Biochemist: The target is the HepT-like ribonuclease domain-containing protein from Rhizobium rhizogenes: MTGTRNLRPQRRRWRRSPCFACNPCFQTEVCDAAPAFRRQGLAMTTQGPVYYLDRMQKAADEACLFARGMNGAAFAGNKLVQSAVAYSLCVIGAAAVELLEKHPEFEPEHPEVRWNELRDMGKRLLFDEASMGVEDLWTAVAHAVPELLSQLEAIRHWRAEGE

The starting minibinder is: DDKIIIEILIYALKFIIKKAIFKIKSYMKKKKDDDDDDDDDDDEIDDIIKKLRKELKEIIKVLLKPKKKKIK

Structure prediction before any mutation:
């Protein structure tokens, strides 16, 4: 059907966030305030999408920082940095898994992100190191992670700083 | 600068530990499928733990070399 009018041509923007005014600017403080659950250590609490996106972005920033200034040959010769980058990638993959399990609508809303590759990456790193060799790690930190960071920044814009 | 090196070490340790835990979890999940009780397969978990301890030891040696006044 054709166009809307009135409401702006972009009717499908933020209309579907009726979440009790749980404003994003508020989440930077104490949104995980279910103190009774800290005993779990297993953060299976249902958090909003921002929680997982922040974890992904933080881990992506760390991966880039650890490999900063390296080229592929230097990276291949440094097992310590390889392991640190691998951990960061696992965190990204785990956060992506949880994000899409808790908020499955997020994947079709952001198809530019390679969600399947992110999730698979974390599993391959833990399951079988041989399935993700040093060159794959380098490709991830040198190309896939910077691309993800750019995408996460665009998605932050979606957070709508109703401020 | 030193903060970055410390973070790299911490992340590398976390990866090694996470791999070991994941392999142990995968092994235990397979064992659920098995009705055998004779746990000779526990040697595989023990081997994973030994490798983990060895790798942690090497990383700790690196950390302690520069300056290990924190042992107190």
């Amino acid at each position: 059907m054709t166009g809307t009018r009135n409401l702006r041509p972009q009717r499908r923007r933020w209309r579907r966030s009726p979440c009790f005014a749980c404003n994003p600017c508020f989440q930077t403080e104490v949104c995980d305030a279910a103190p009774a659950f800290r005993r779990q250590g297993l953060a299976m609490t249902t958090q909003g999408p921002v929680y997982y996106l922040d974890r992904m972005q933080k881990a992506a920033d760390e991966a880039c920082l650890f490999a900063r200034g390296m080229n592929g040959a230097a990276f291949a010769g440094n097992k310590l940095v390889q392991s640190a980058v691998a951990y960061s990638l696992c965190v990204i993959g785990a956060a992506a898994v949880e994000l899409l399990e808790k908020h499955p609508e997020f994947e079709p809303e952001h198809p530019e992100v390679r969600w399947n590759e992110l999730r698979d990456m974390g599993k391959r790193l833990l399951f079988d190191e041989a399935s993700m060799g040093v060159e794959d790690l380098w490709t991830a930190v040198a190309h896939a992670v910077p691309e993800l960071l750019s995408q996460l920044e665009a998605i932050r814009h979606w957070r709508a700083e109703g401020e | 600068d030193d903060k970055i090196i410390i973070e790299i070490l911490i992340y590398a340790l976390k990866f090694i530990i996470k791999k070991a835990i994941f392999k142990i979890k995968s092994y235990m999940k397979k064992k659920k499928d098995d009705d055998d009780d004779d746990d000779d397969d526990d040697d595989e978990i023990d081997d994973i733990i030994k490798k983990l301890r060895k790798e942690l030891k090497e990383i700790i040696k690196v950390l302690l070399k520069p300056k290990k006044k924190k042992i107190k």

Structural biologist: All structures and binding effects here are computed, and none is measured.

Biochemist: The first candidate is L9Y. The binder's Leu9, in helix 1, only grazes target Leu80. What happens?

Structural biologist: Predicted binding is essentially unchanged, so the starting design remains the parent, our best so far. Tyr9 makes fuller contact with Leu80 and the binder shifts, without evident benefit.

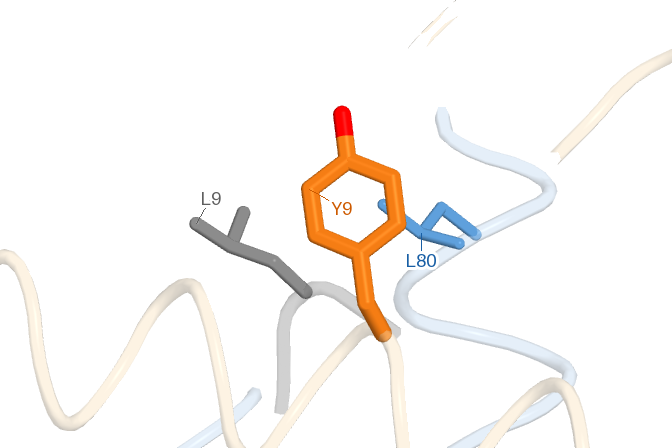
L9Y beside target Leu80, with the old side chain gray, the new one orange and target residues blue. Dashes in these pictures mark polar contacts in a single prediction; the text counts only contacts that most of the models share.

Biochemist: What about E7I/I8V/F15L, also in helix 1? Glu7 lies by target Glu62 and Phe66; Ile8 touches Phe66, Leu80, Val81 and Ala84; Phe15 meets Ser83, Ala86, Tyr87, Cys90 and Leu125.

Structural biologist: It scores far below the parent, with no reliable binding arrangement. Shrinking two hydrophobic side chains may leave gaps, but the replacements cannot be judged separately.

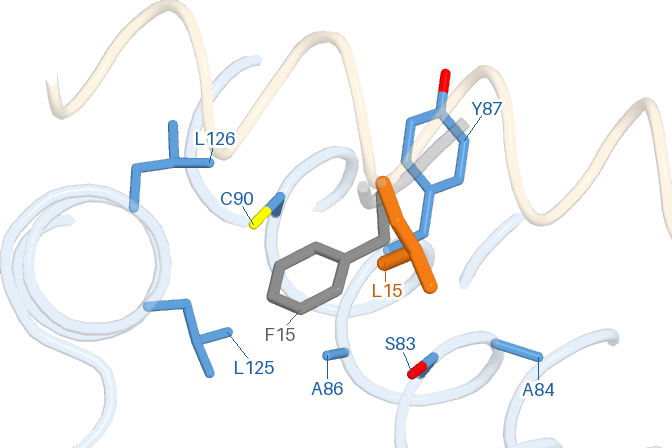
F15L overlaid on the parent's pose, near target Ser83, Ala86, Tyr87, Cys90 and Leu125.

Biochemist: And K18L/F22D? Further along that helix, Lys18 touches target Leu126, and Phe22 touches Leu126 and Phe127.

Structural biologist: This is a much poorer predicted binder, and its placement is uncertain. Aspartate would put a charge against a greasy patch, though losing Lys18 could contribute.

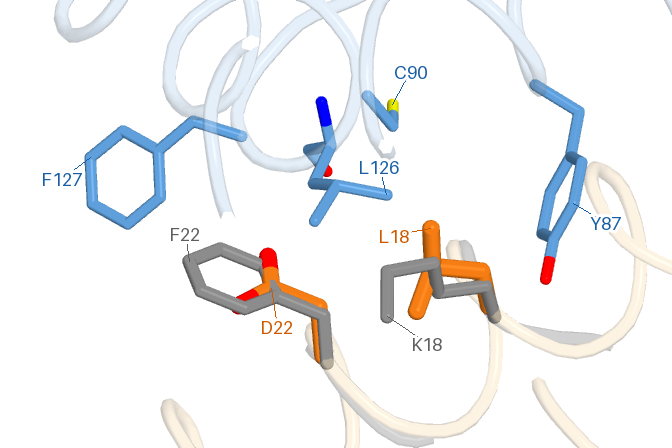
K18L/F22D overlaid on the parent's pose, near target Tyr87, Leu126 and Phe127.

Biochemist: I8D/K14L changes Ile8, in the target's hydrophobic patch around Phe66 and Leu80, and Lys14, which rests against target Tyr87.

Structural biologist: The pair is computed to be strongly unfavorable, with no dependable pose. Burying a carboxylate at position 8 is a plausible cost, although neither replacement is isolated.

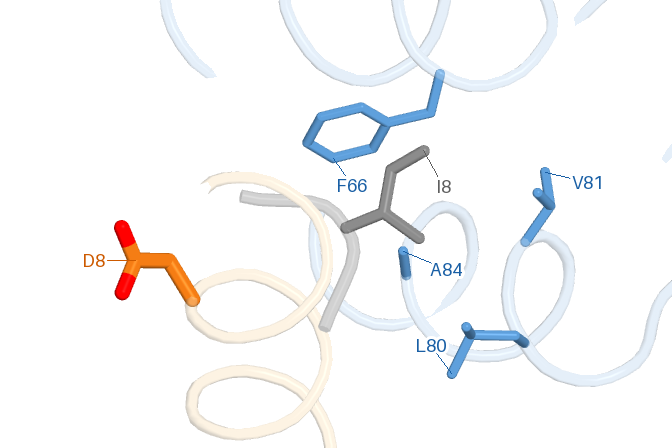
I8D overlaid on the parent's pose, among target Phe66, Leu80, Val81 and Ala84.

Biochemist: How does I4L fare? Ile4, near the start of helix 1, contacts target Leu65.

Structural biologist: It is predicted to improve binding and becomes the parent. The binder shifts, and Leu4 reaches both Leu65 and Phe66. Branching farther from the backbone probably helps it cover both.

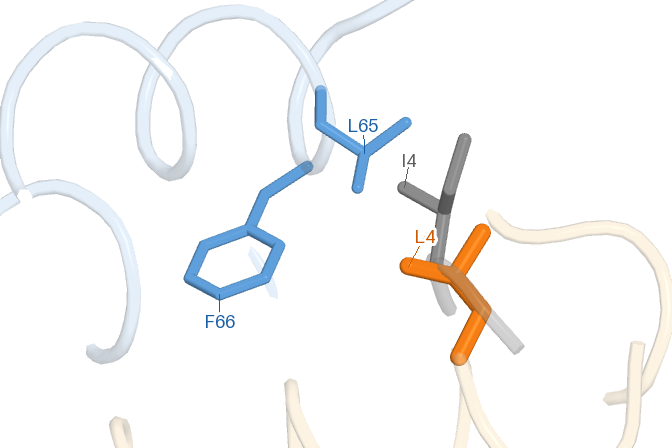
I4L beside target Leu65 and Phe66, with the old binder overlaid on the new pose.

Biochemist: E7K reverses a charge. Glu7 touches target Phe66 and sits near the similarly negative Glu62.

Structural biologist: It scores level with the parent, which stays. Lys7 keeps the Phe66 contact and forms a salt bridge with Glu62, but binder Lys23 loses one with target Glu129. The two effects may cancel.

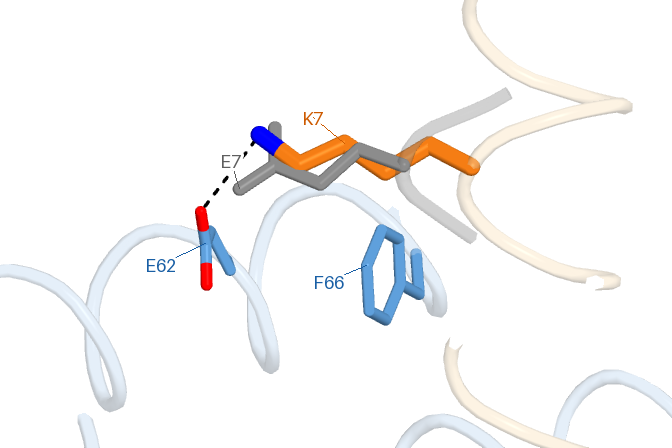
E7K beside target Glu62 and Phe66.

Biochemist: Now K14R/E55D/P66M. Lys14 touches target Tyr87. In helix 2, Glu55 is near the like-charged target Glu129, and Pro66 has no lasting target contact.

Structural biologist: This is a better predicted binder, so all three carry forward. Arg14 still meets Tyr87, while Asp55 and Met66 make no consistent contact. The pose shifts, losing binder-to-target contacts from Ala12 to Ala84, Lys19 to Glu129 and Ile59 to Leu80. Less repulsion or a more regular helix without proline might help, but the contacts don't settle it.

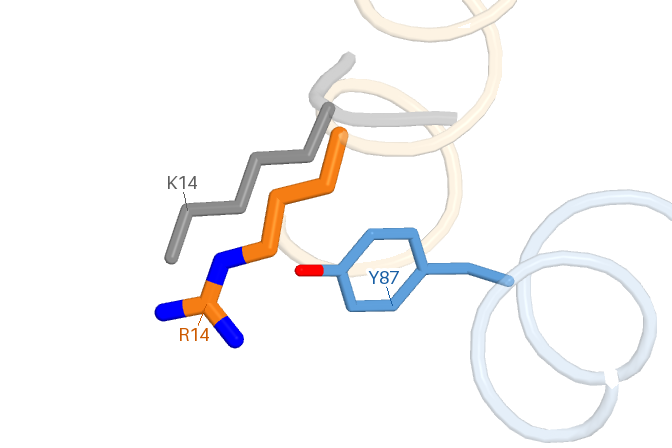
K14R beside target Tyr87, with the old binder overlaid on the new pose.

Biochemist: What does F22Y/V62N do? Phe22 lies against target Leu126 and Phe127, and the binder's Val62, in helix 2, against Leu80.

Structural biologist: It scores above the parent and replaces it. Tyr22 keeps both contacts. Asn62 touches target Asn78 and Leu80 and hydrogen-bonds to the backbone of Lys79 and Leu80. As the pose shifts, Ala12 regains Ala84, Lys19 regains Glu129 and Phe15 reaches Leu126, while Lys18 loses a contact with Tyr87. The hydrogen bonds are an attractive explanation, though Asn62 is never tested alone.

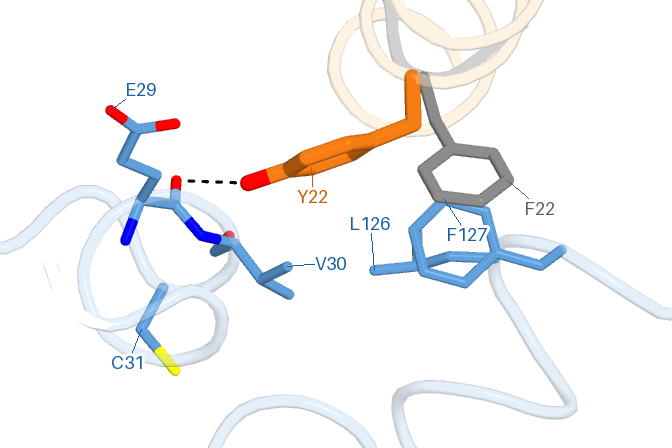
F22Y near target Val30, Leu126 and Phe127, with the old binder overlaid on the new pose.

Biochemist: Consider E7K/Y22M. Glu7 still neighbors target Glu62 and Phe66, and Tyr22 covers Leu126 and Phe127.

Structural biologist: The pair is computed to be neutral and isn't kept. Lys7 pairs with Glu62, Met22 holds both contacts, binder Ile8 gains Ala84, and binder Lys51 bridges to Glu129. Extra salt bridges may add little because water competes for exposed charges.

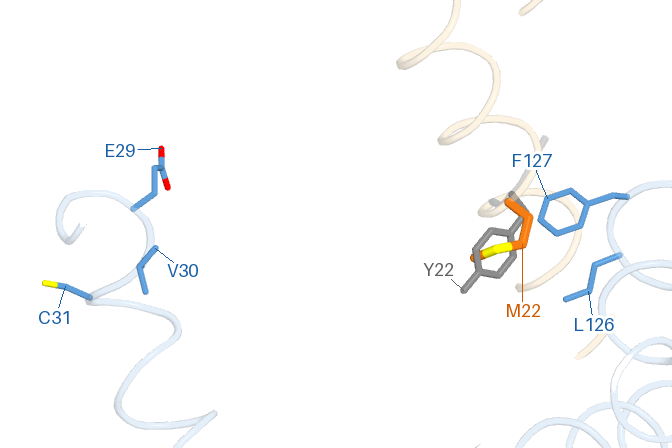
Y22M near target Val30, Leu126 and Phe127.

Biochemist: And Y22M alone, replacing the ring against target Leu126 and Phe127?

Structural biologist: Predicted binding stays about the same, and Tyr22 remains. Met22 touches only Phe127 here, suggesting that a sizable nonpolar side chain can stand in for the ring.

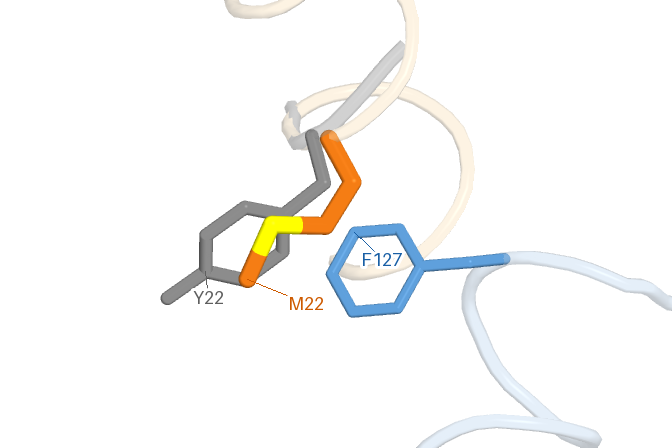
Y22M beside target Phe127, with the old binder overlaid on the new pose.

Biochemist: Next is I8A/E44T. Ile8 contacts target Phe66, Leu80 and Val81; Glu44, in helix 2, has no regular partner on the target.

Structural biologist: It scores alongside the parent, which is retained. Ala8 touches only Phe66, and Thr44 stays out of contact. Binder Leu9 loses Leu80, and Ala12 loses Ala84. The contacts don't explain why these losses are tolerated.

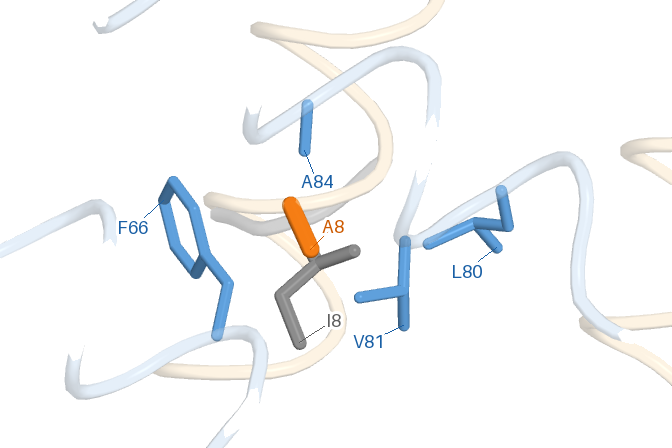
I8A among target Phe66, Leu80, Val81 and Ala84.

Biochemist: How about A12L/R14W/K18R in helix 1? Ala12 nestles against target Leu80, Ser83 and Ala84, Arg14 against Tyr87, and Lys18 against Leu126.

Structural biologist: It is predicted to impair binding severely, and no convincing pose emerges. Leucine may not fit where alanine sits so close, but either other replacement could be responsible.

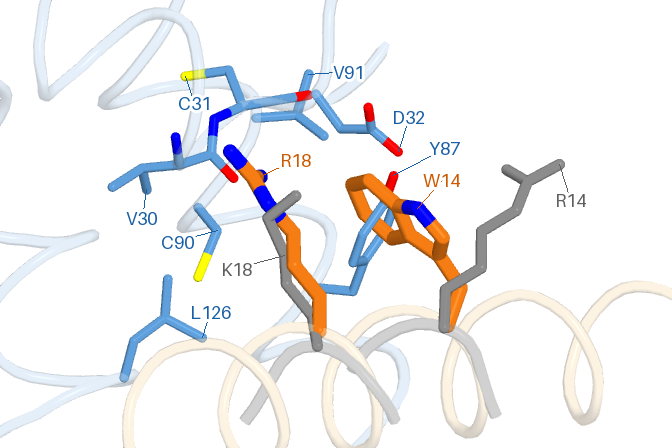
R14W and K18R overlaid on the parent's pose, near target Tyr87, Cys90 and Leu126.

Biochemist: I8A/L9Y combines two replacements. Ile8 touches target Phe66, Leu80 and Val81, and Leu9 touches Leu80.

Structural biologist: The combination scores far below the parent. Ala8 keeps Phe66 and Leu80, and Tyr9 meets Leu80, but the binder shifts: Ala12 loses Leu80 and Ala84, and Phe15 loses Leu126. Each replacement was tolerated in another context, so together they may unseat the helix.

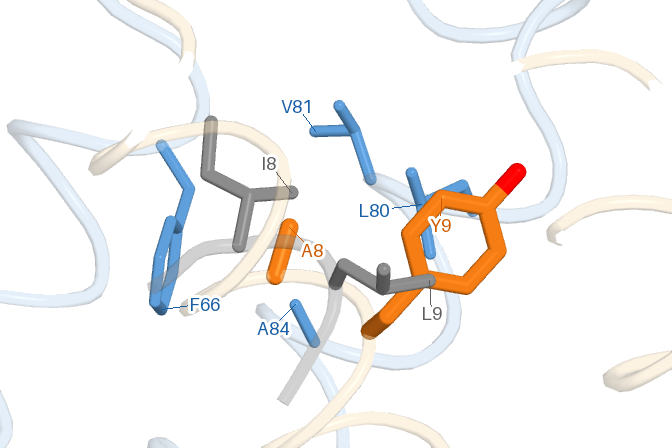
I8A/L9Y near target Phe66, Leu80, Val81 and Ala84.

Biochemist: What of L4F/A12F? Leu4 contacts target Leu65 and Phe66, and Ala12 contacts Leu80, Ser83 and Ala84.

Structural biologist: It is a far poorer predicted binder, without a trustworthy placement. Both candidates that enlarge Ala12 fare badly, which suggests crowding, though each includes other changes.

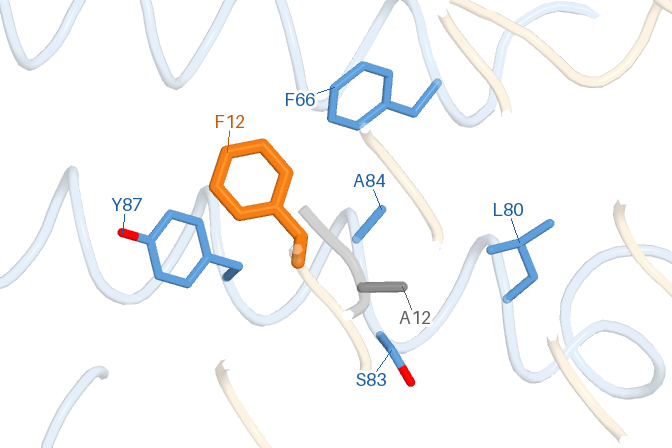
A12F overlaid on the parent's pose, near target Leu80, Ser83 and Ala84.

Biochemist: L63R changes a helix 2 leucine that leans on target Leu80.

Structural biologist: That alone is computed to be highly unfavorable, leaving the binding arrangement unresolved. Arginine probably brings an unpaired charge into the hydrophobic cluster around Leu80.

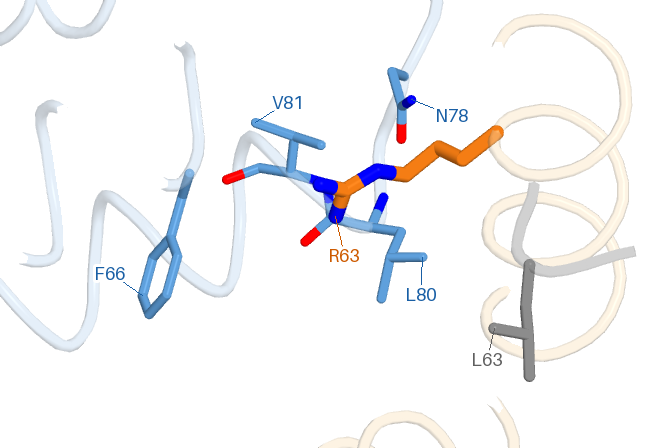
L63R overlaid on the parent's pose, near target Asn78, Leu80 and Val81.

Biochemist: And Y22R, where tyrosine covers target Leu126 and Phe127?

Structural biologist: It is predicted to impair binding sharply, with no well-defined pose. Phenylalanine, tyrosine and methionine are all accommodated here, so the patch seems to prefer a large, uncharged partner.

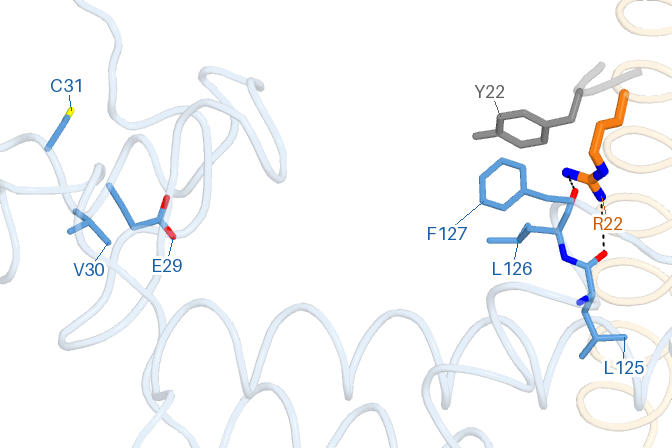
Y22R near target Leu125, Leu126, Phe127 and Glu129.

Biochemist: K51R keeps a positive charge in helix 2, where Lys51 lies near the target's positive Lys79.

Structural biologist: Predicted binding hardly changes, and the parent stands. Arg51 forms a salt bridge with target Glu129, another charge pair that apparently adds little.

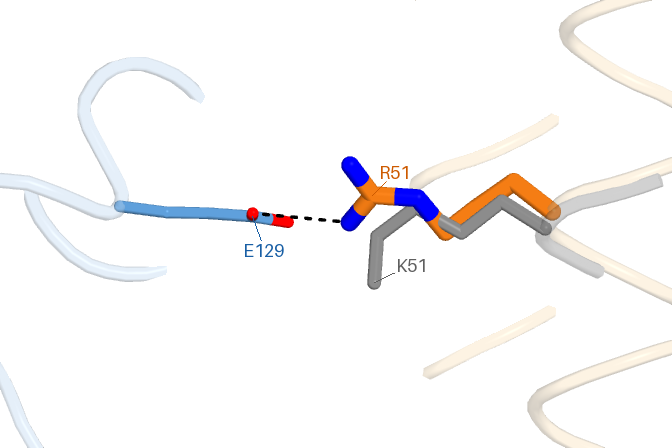
K51R beside target Glu129.

Biochemist: Which design is best overall?

Structural biologist: The one carrying I4L/K14R/F22Y/E55D/V62N/P66M, a far better predicted binder than the start, with a confidently modelled interface: DDKLIIEILIYALRFIIKKAIYKIKSYMKKKKDDDDDDDDDDDEIDDIIKKLRKDLKEIIKNLLKMKKKKIK

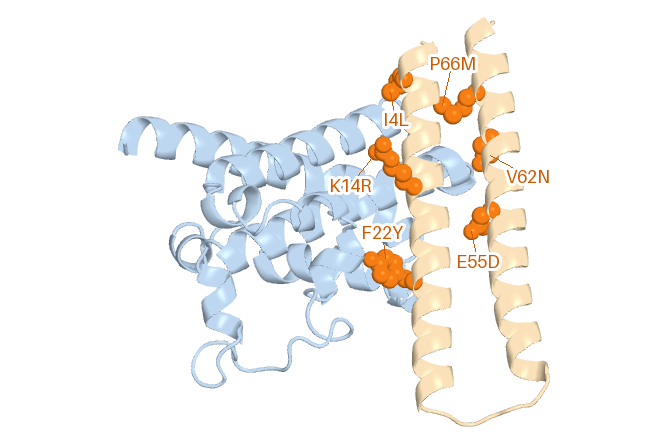
The final complex, with the target pale blue, the binder pale orange and side chains that differ from the start as orange spheres.

Biochemist: What does this target want from a binder?

Structural biologist: The predictions favor a largely hydrophobic face on helix 1. Leucine at position 4 covers target Leu65 and Phe66, while Ile8 and Leu9 gather around Leu80. Tyr11, never varied, touches Phe66, Ala84 and Tyr87 and hydrogen-bonds to Glu62. Position 12 probably needs to stay small, and Phe15 large enough to span Ser83 to Leu126. Arg14 lies on Tyr87, and position 22 suits a bulky, uncharged residue against Leu126 and Phe127.

On helix 2, the favored design has Ile59 and Leu63 against target Leu80, Met66 against Val81, and Asn62 hydrogen-bonding to the backbone of Lys79 and Leu80. Binder Lys19 and Asp55 pair with Glu129 and Lys79 respectively, but added salt bridges from positions 7 and 51 bring no clear predicted gain.

The predictions argue against arginine at binder positions 22 and 63 and against combining Ala8 with Tyr9. Less certainly, they disfavor aspartate at 8 or 22 and extra bulk at 12.